User: A lone tyrosine sits among the leucines and acidic residues of a mostly helical site on NifW, a bacterial nitrogenase-stabilizing protein. How does this nanobody meet that site?

Target sequence: MFDTELELDMEALESAEDFLEYFGIEYDSAVVQVNRLHILQRFHDYLSAGGLPAEEDLRRELYRELLQSAYEDFVKSNALTEKVFNVFKVQKNQIFVPLSSLLIQR

Starting nanobody: QLQLVESGGGLVQAGGSLRLSCTASGSALYMGWFRQGPGKEREFVAVIIVDGGNTYYVDSVKGRFTISRDNAKNTLYLQMNSLKSEDTAVYYCAAFAPYPEPKQYWGKGTRVTVSS

Folding the sequences together gives this model.
């Protein structure tokens, strides 16, 4: 289990904007407001796949890269959504899940 | 299904060099190398982010190992210089594919033995 300053900081974050700002990621507010929960769910799914470095500094960089990728998926999906609704969308009734439930137990 | 095939492992003397290769059958968000030494848990070695090419290394290999990727061949490399006995391990290629569902894929590994 990772129980470092990184994971403790992340436990205090709530919104997609909080996470993006924590990791210093530039974002389009309009994309995030429409996709807030989906971005967080995608990030959660990426973290749950495993294979993360034990070293905090390396893990921080990989989390940043994963969140960047999760956000950019919805930038691209937003541009294509009008033609292929059901392929790219998860139901919008998903419940926000606290990130602490995503941390890999040792 | 993403398939990873490593090659390039072998026996090498301390101070020597070796280059590992890993050919991937599909696209990944990032690719990297992990290793498992005798009696140890698998540990992270290096990763390259496919878009943008950013690289990250565990401290014990910085300055000695270089990760790189040939996009045309869909092949990941690890150039290992100034090898030490502590580098003896089975080296695993890893790739993270975000679609259709997020998953980390692993090769079968290639053995590197550094003799003194």
């Amino acid at each position: 289990m990772f129980d470092t300053e990184l994971e403790l900081d992340m436990e205090a974050l709530e919104s997609a904007e909080d996470f993006l700002e924590y990791f210093g990621i530039e974002y389009d507010s309009a994309v995030v407001q429409v996709n807030r929960l989906h971005i967080l769910q995608r990030f959660h799914d990426y973290l749950s796949a495993g294979g993360l470095p034990a070293e905090e500094d390396l893990r921080r960089e990989l989390y940043r890269e994963l969140l960047q990728s999760a956000y950019e998926d919805f930038v691209k999906s937003n541009a294509l959504t009008e033609k292929v609704f059901n392929v790219f969308k998860v139901q919008k009734n998903q419940i926000f899940v606290p990130l602490s439930s995503l941390l890999i137990q040792r | 299904q993403l398939q990873l095939v490593e090659s390039g492992g072998g026996l090498v003397q301390a101070g020597g060099s070796l280059r590992l290769s890993c050919t991937a059958s599909g696209s990944a968000l990032y690719m990297g190398w992990f290793r498992q030494g005798p009696g140890k848990e698998r540990e992270f070695v290096a990763v390259i982010i496919v878009d943008g090419g950013n690289t990250y290394y565990v401290d014990s290999v910085k300055g000695r190992f270089t990760i790189s990727r040939d996009n045309a061949k869909n092949t990941l490399y690890l150039q290992m210089n100034s090898l030490k006995s502590e580098d003896t391990a089975v080296y695993y290629c890893a790739a993270f594919a975000p679609y259709p569902e997020p998953k980390q894929y692993w090769g079968k590994g290639t053995r590197v033995t550094v003799s003194s």

Advisor: All structures and binding outcomes here are computed predictions, with no experiment behind them. Numbering runs sequentially along each chain, not by an antibody scheme.

That tyrosine is the target's Tyr46, and the binder's third loop, CDR3, rests against it through Phe96, Pro98 and Pro102. Binder Tyr30, in CDR1, lies on target Leu62 and Leu66. In and beside CDR2, binder Ile49, Asn54 and Tyr56 meet target Glu65. This design is the first incumbent, the running best on which each trial is built and judged.

User: What happens with binder Ile49 to Asn and Lys103 to Ser?

Advisor: Predicted binding is weaker, so the start stays. Ile49 packs against target Glu65, while Lys103 in CDR3 only grazes target Ala49. The variant cannot be placed reliably on the target. Making a packing residue polar is a plausible cost, but the trial does not separate the mutations.

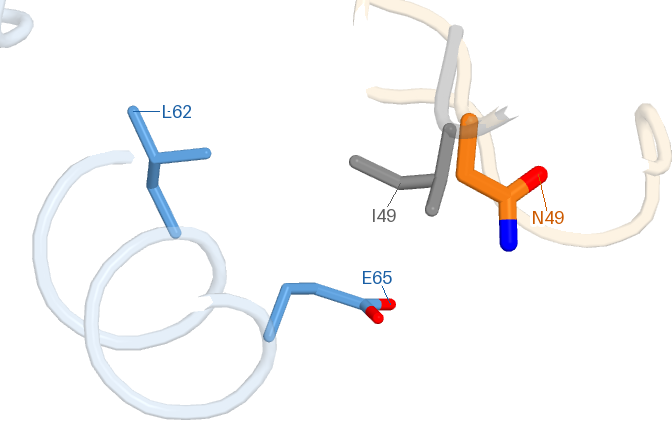
Ile49 to Asn overlaid on the earlier pose, with the old side chain gray, the new one orange, and target Leu62 and Glu65 blue. Here and below, any dashes link polar atoms that lie close in one sampled model; the text follows the consensus of the predictions, so the two can differ.

User: And Tyr30 to Trp with Tyr99 to Trp?

Advisor: Computed binding goes down, and neither is kept. Tyr30 rests on target leucines, and Tyr99 in CDR3 hydrogen-bonds to target Arg42 and Asp73. Tryptophan is bulkier and lacks the hydroxyl, which could matter at either position, but the new contacts are uncertain.

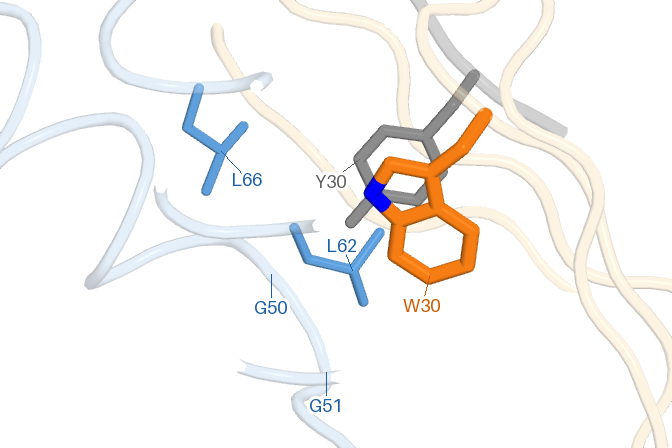
Tyr30 to Trp, with target Gly50, Gly51, Leu62 and Leu66.

User: What about Tyr30 to Leu alone?

Advisor: Predicted binding is weaker than the incumbent's. Leucine might seem a natural partner for target Leu62 and Leu66, yet no dependable pose emerges. Hydrophobic character alone apparently cannot replace tyrosine's reach and flat ring.

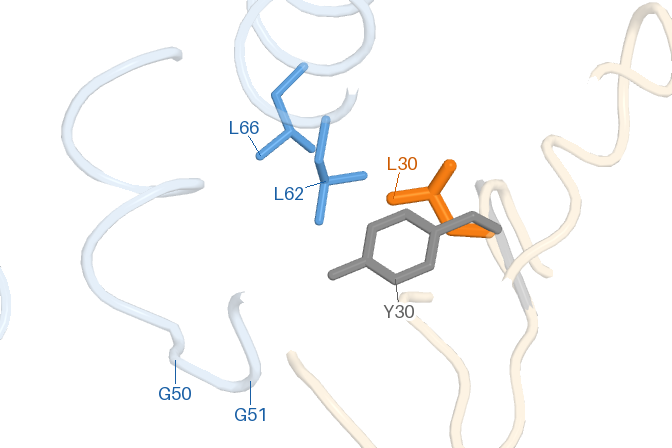
Tyr30 to Leu overlaid on the earlier pose, near target Leu62 and Leu66.

User: And Tyr30 to Val?

Advisor: Computed binding goes down sharply, so Tyr30 stays. The pose is unresolved, but short, branched valine probably falls well short of the same leucines. Together with the leucine trial, this suggests that the cost grows as the side chain shrinks.

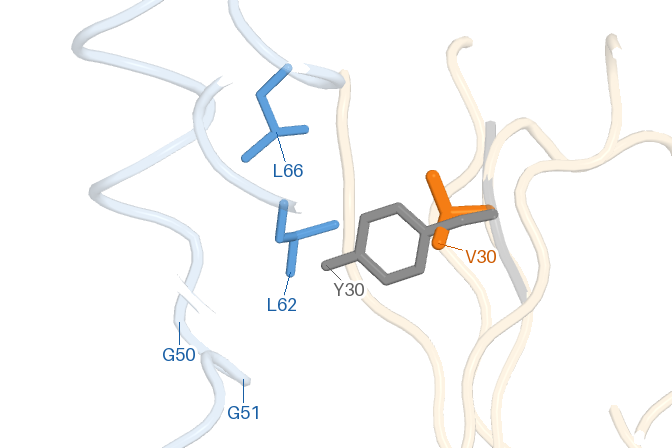
Tyr30 to Val overlaid on the earlier pose, near target Leu62 and Leu66.

User: How do Val50 to Glu and Gln104 to Leu fare?

Advisor: The pair makes predicted binding far weaker and is dropped. Binder Val50 in CDR2 has no lasting target contact, and Gln104, late in CDR3, just brushes target Ala49, Gly50 and Gly51. Those contacts do not explain the loss, and the variant's placement is uncertain. Added negative charge near an acidic helix is one possible cause.

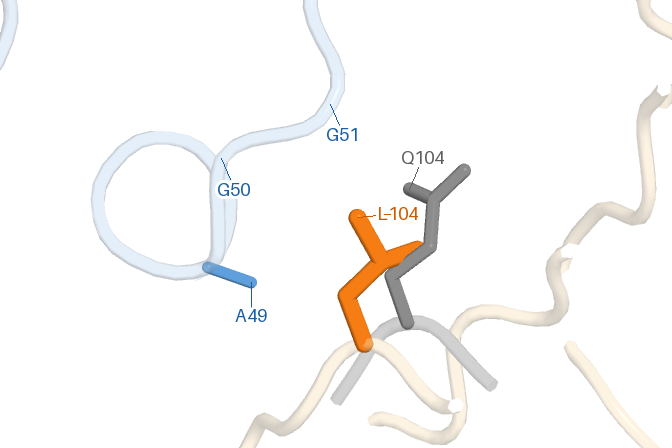
Gln104 to Leu, with target Ala49, Gly50 and Gly51.

User: What about Phe96 to Tyr with Pro102 to Phe?

Advisor: Computed binding goes down, leaving the incumbent in place. Phe96 nestles against target Tyr46, Ala49 and Leu66, and Pro102 against target Asp45 and Tyr46. The variant has no trustworthy pose. A hydroxyl may suit that largely nonpolar spot poorly, or losing proline may loosen the loop.

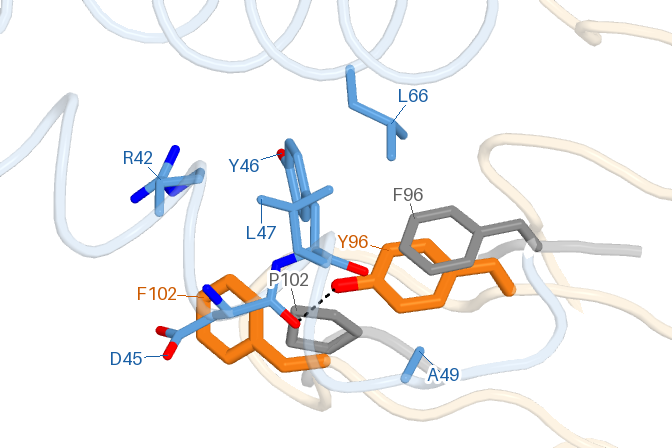
Phe96 to Tyr and Pro102 to Phe, with target Asp45, Tyr46, Ala49 and Leu66.

User: What does Tyr56 to Lys do?

Advisor: Predicted binding is much weaker, so Tyr56 remains. Just past CDR2, it packs against target Glu61 and hydrogen-bonds to target Glu65. Lysine could in principle pair with either acid, but no clear binding mode appears. A complementary charge seems a poor substitute for the ring here.

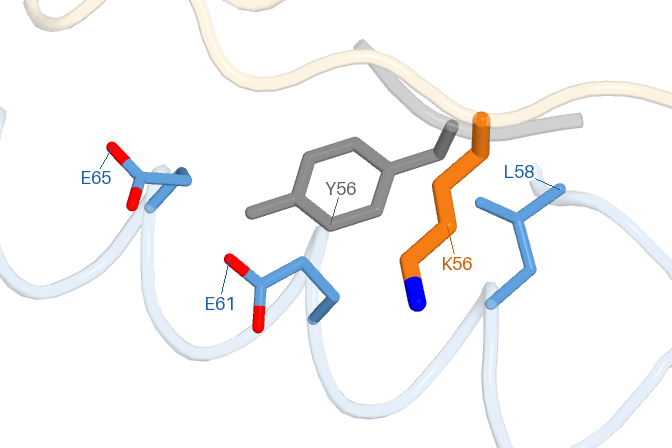
Tyr56 to Lys, with target Leu58, Glu61 and Glu65.

User: And Asp51 to Arg with Gln104 to Leu?

Advisor: Computed binding goes up, and both mutations enter the incumbent. Asp51 in CDR2 has no steady partner, whereas Arg51 lies along target Glu65 and Gln68 and forms salt bridges with Glu65 and Glu72. Leu104, like the glutamine, only skims the target near Ala49.

Elsewhere, binder Val47 gains packing with target Leu58, and binder Ile49 with target Glu61 and Leu62. Binder Asn54 and Tyr56 lose their hydrogen bonds to Glu65, and binder Phe44 leaves target Pro53. The charge reversal beside the acidic helix is the likelier explanation, though neither mutation is tested alone.

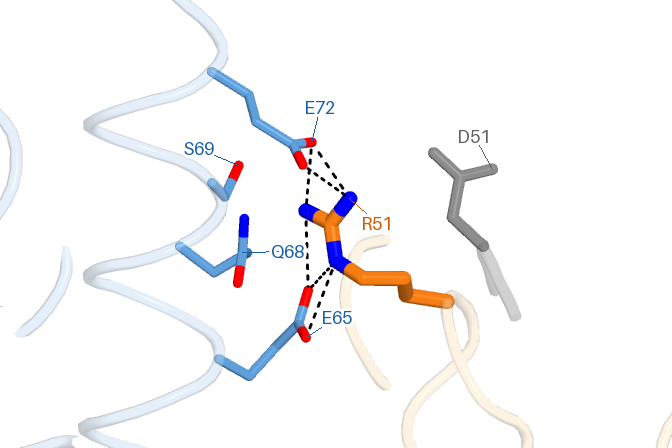
Asp51 to Arg, with target Glu65, Gln68, Ser69 and Glu72.

User: What comes of Ile49 to Leu?

Advisor: Predicted binding is far weaker, and Ile49 stays. In the incumbent it fits against target Glu61, Leu62 and Glu65, while the leucine variant finds no convincing pose. These side chains are isomers, so the position of the branch probably matters, for packing or for the shape of CDR2.

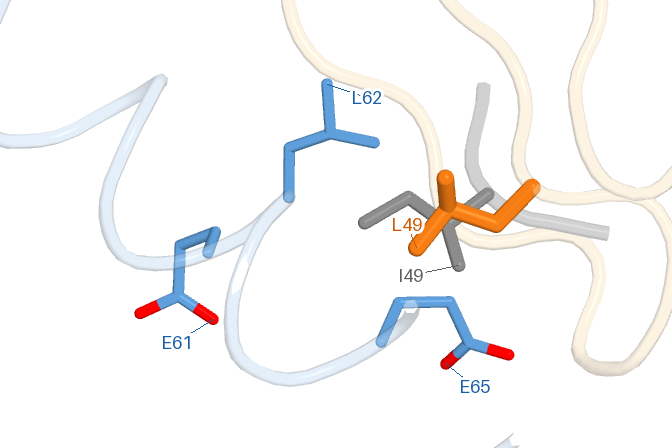
Ile49 to Leu, with target Glu61, Leu62 and Glu65.

User: How about Tyr99 to Asn?

Advisor: Predicted binding is stronger, so Asn99 is carried forward. The tyrosine's hydrogen bond to target Asp73 disappears, and asparagine makes no persistent contact in its place. However, binder Tyr30 and Phe34 gain packing against target Leu52, while binder Ile49 loses target Leu62. The local contacts do not explain the gain; a smaller residue may let the nanobody settle differently.

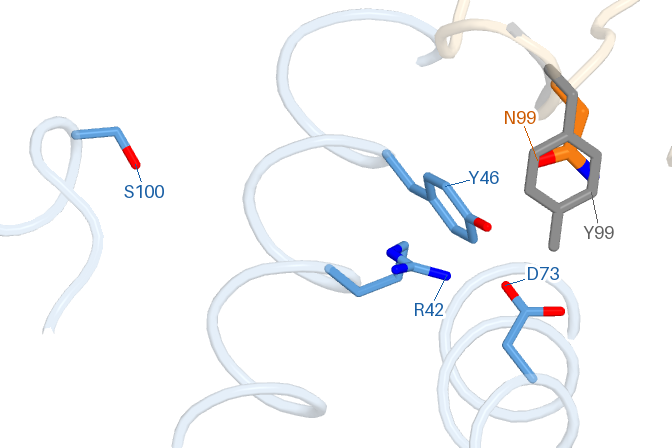
Tyr99 to Asn, with target Arg42, Tyr46 and Asp73.

User: And Ile49 to Tyr with Tyr56 to Gln?

Advisor: Computed binding goes down steeply, and both are set aside. Ile49 touches target Glu61 and Glu65, and Tyr56 covers target Leu58 and Glu61. The new contacts cannot be read with confidence. Crowding at the first position, loss of the ring at the second, or both could be responsible.

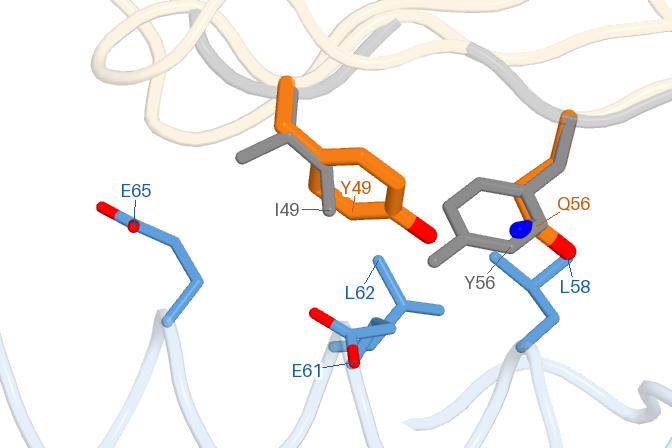
Ile49 to Tyr and Tyr56 to Gln overlaid on the earlier pose, with target Leu58, Glu61, Leu62 and Glu65.

User: What does Gly52 to Asn do?

Advisor: Computed binding goes up, making this the incumbent. Gly52 in CDR2 has no stable contact, but Asn52 hydrogen-bonds to target Glu61, and binder Tyr56 now does so too. An amide is a good donor for a carboxylate, so the gain plausibly comes from engaging that glutamate more fully.

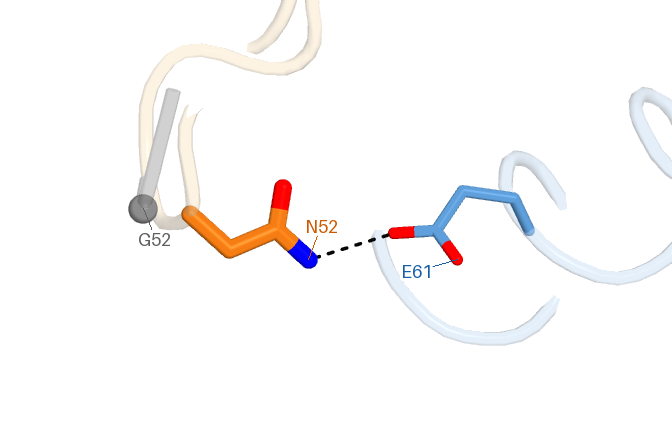
Gly52 to Asn, with target Glu61.

User: What about Leu104 to Met?

Advisor: Predicted binding is essentially unchanged, and the incumbent keeps Leu104. Leucine lightly brushes target Ala49 and Leu52, and methionine brushes only Ala49. This edge position seems to care little which of the two it holds.

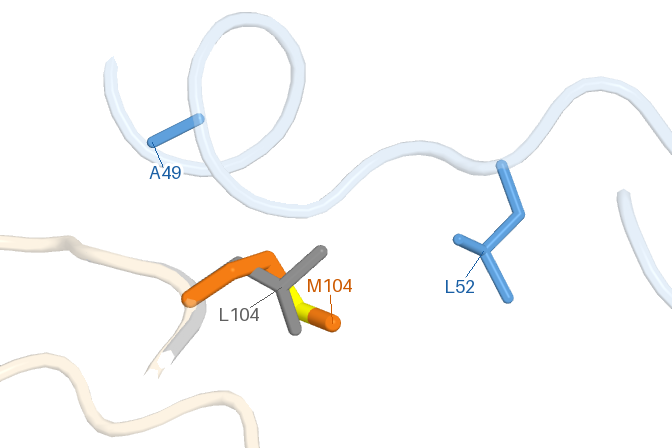
Leu104 to Met, with target Ala49 and Leu52.

User: And Ile49 to Arg?

Advisor: Predicted binding is much weaker, so the mutation is discarded. Ile49 packs against target Glu61 and Glu65, which might seem to invite a positive charge, but the arginine variant has no settled pose. Glutamates also have nonpolar stems, and a compact residue branched near the backbone may fit those best. That reading agrees with the asparagine, leucine and tyrosine trials.

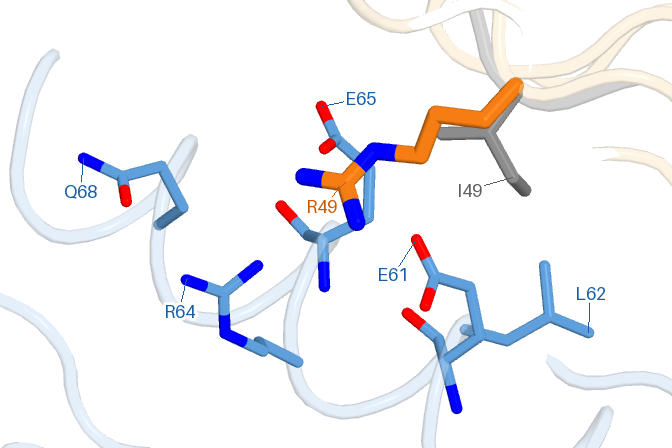
Ile49 to Arg overlaid on the earlier pose, with target Glu61, Leu62, Arg64, Glu65 and Gln68.

User: What happens with Glu101 to Ile?

Advisor: Computed binding goes down a long way, and Glu101 is retained. Neither residue at this CDR3 position holds a steady target contact, yet the pose shifts. Binder Tyr30 loses its hydrogen bond to the backbone of target Gly50 and its packing against Gly50 and Leu52, while binder Leu104 picks up target Gly51. The effect looks indirect, perhaps through the loop's conformation.

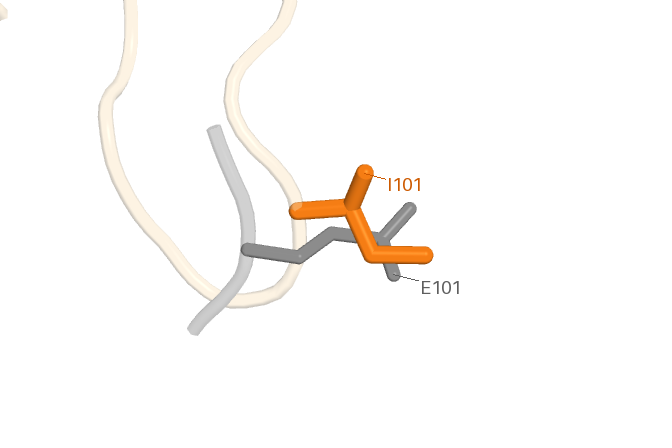
Glu101 to Ile, with no target residue near enough to draw.

User: How do Phe96 to Val and Pro102 to Glu fare?

Advisor: Together they leave predicted binding far weaker, and neither is adopted. Phe96 contacts target Tyr46, Ala49, Gly50 and Leu66, while Pro102 lies on Tyr46 and Ala49. The variant's pose is in doubt. Valine could leave a gap, and glutamate could put charge against nonpolar surface, but their shares are unknown.

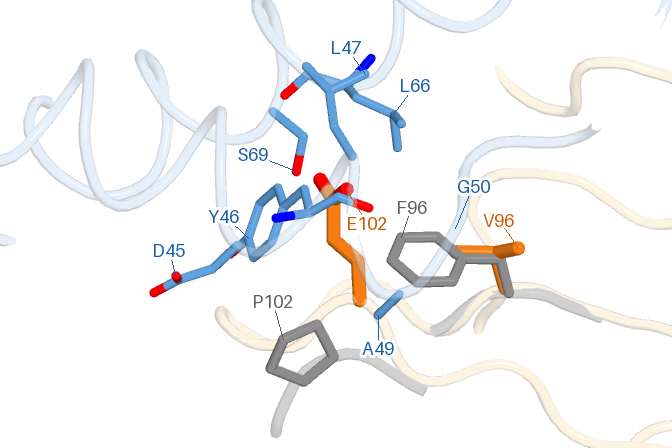
Phe96 to Val and Pro102 to Glu overlaid on the earlier pose, with target Asp45, Tyr46, Ala49, Gly50 and Leu66.

User: And Phe96 to Asn alone?

Advisor: Computed binding goes down heavily, so the incumbent stands. The ring that spans target Tyr46, Ala49, Gly50 and Leu66 gives way to a small polar amide, and no reliable pose remains. This trial isolates Phe96 and suggests that the patch needs a large nonpolar group, consistent with the paired tyrosine and valine trials.

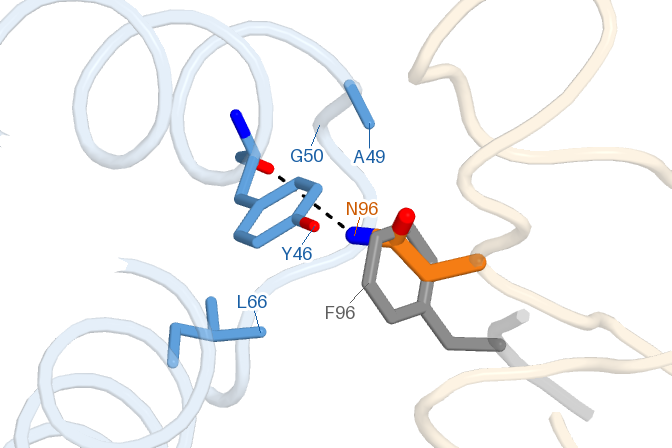
Phe96 to Asn, with target Tyr46, Ala49, Gly50 and Leu66.

User: Which design ranks highest overall?

Advisor: The one carrying Asp51 to Arg, Gly52 to Asn, Tyr99 to Asn and Gln104 to Leu. Its predicted binding is far stronger than the start's, and its interface is modelled with confidence.

Final nanobody: QLQLVESGGGLVQAGGSLRLSCTASGSALYMGWFRQGPGKEREFVAVIIVRNGNTYYVDSVKGRFTISRDNAKNTLYLQMNSLKSEDTAVYYCAAFAPNPEPKLYWGKGTRVTVSS

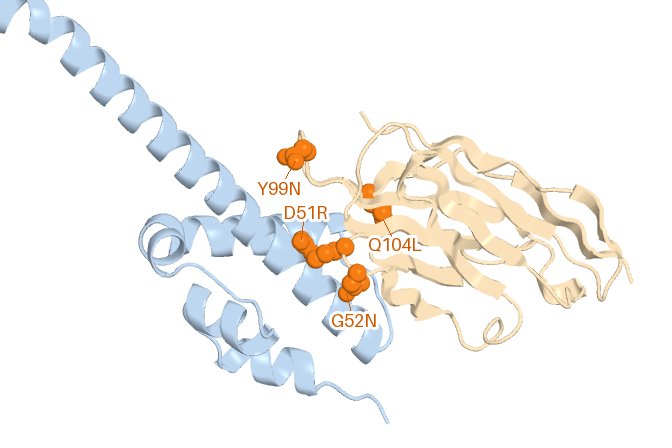
The whole final complex, with the target pale blue, the binder pale orange and the side chains that differ from the start as orange spheres.

User: What does this target want from a binder?

Advisor: The predictions favor close-fitting rings on its nonpolar surface: binder Phe96, flanked by Pro98 and Pro102, against target Tyr46, and binder Tyr30 packing against target Leu52 and Leu62 while hydrogen-bonding to the Gly50 backbone.

Along the acidic helix, they favor well-placed charge and hydrogen-bond donors. Binder Arg51 pairs with target Glu65 and Glu72, and binder Asn52 and Tyr56 bond to target Glu61, with binder Ile49 supplying compact packing. Binder position 99 does better with asparagine than tyrosine, and 104 accepts leucine or methionine.

They disfavor shrinking binder Tyr30 or Phe96, replacing Ile49 even with leucine, and putting positive charge at 49 or 56 merely because acids are near. They also favor Glu101 over isoleucine, so a residue without target contacts is not necessarily free to change.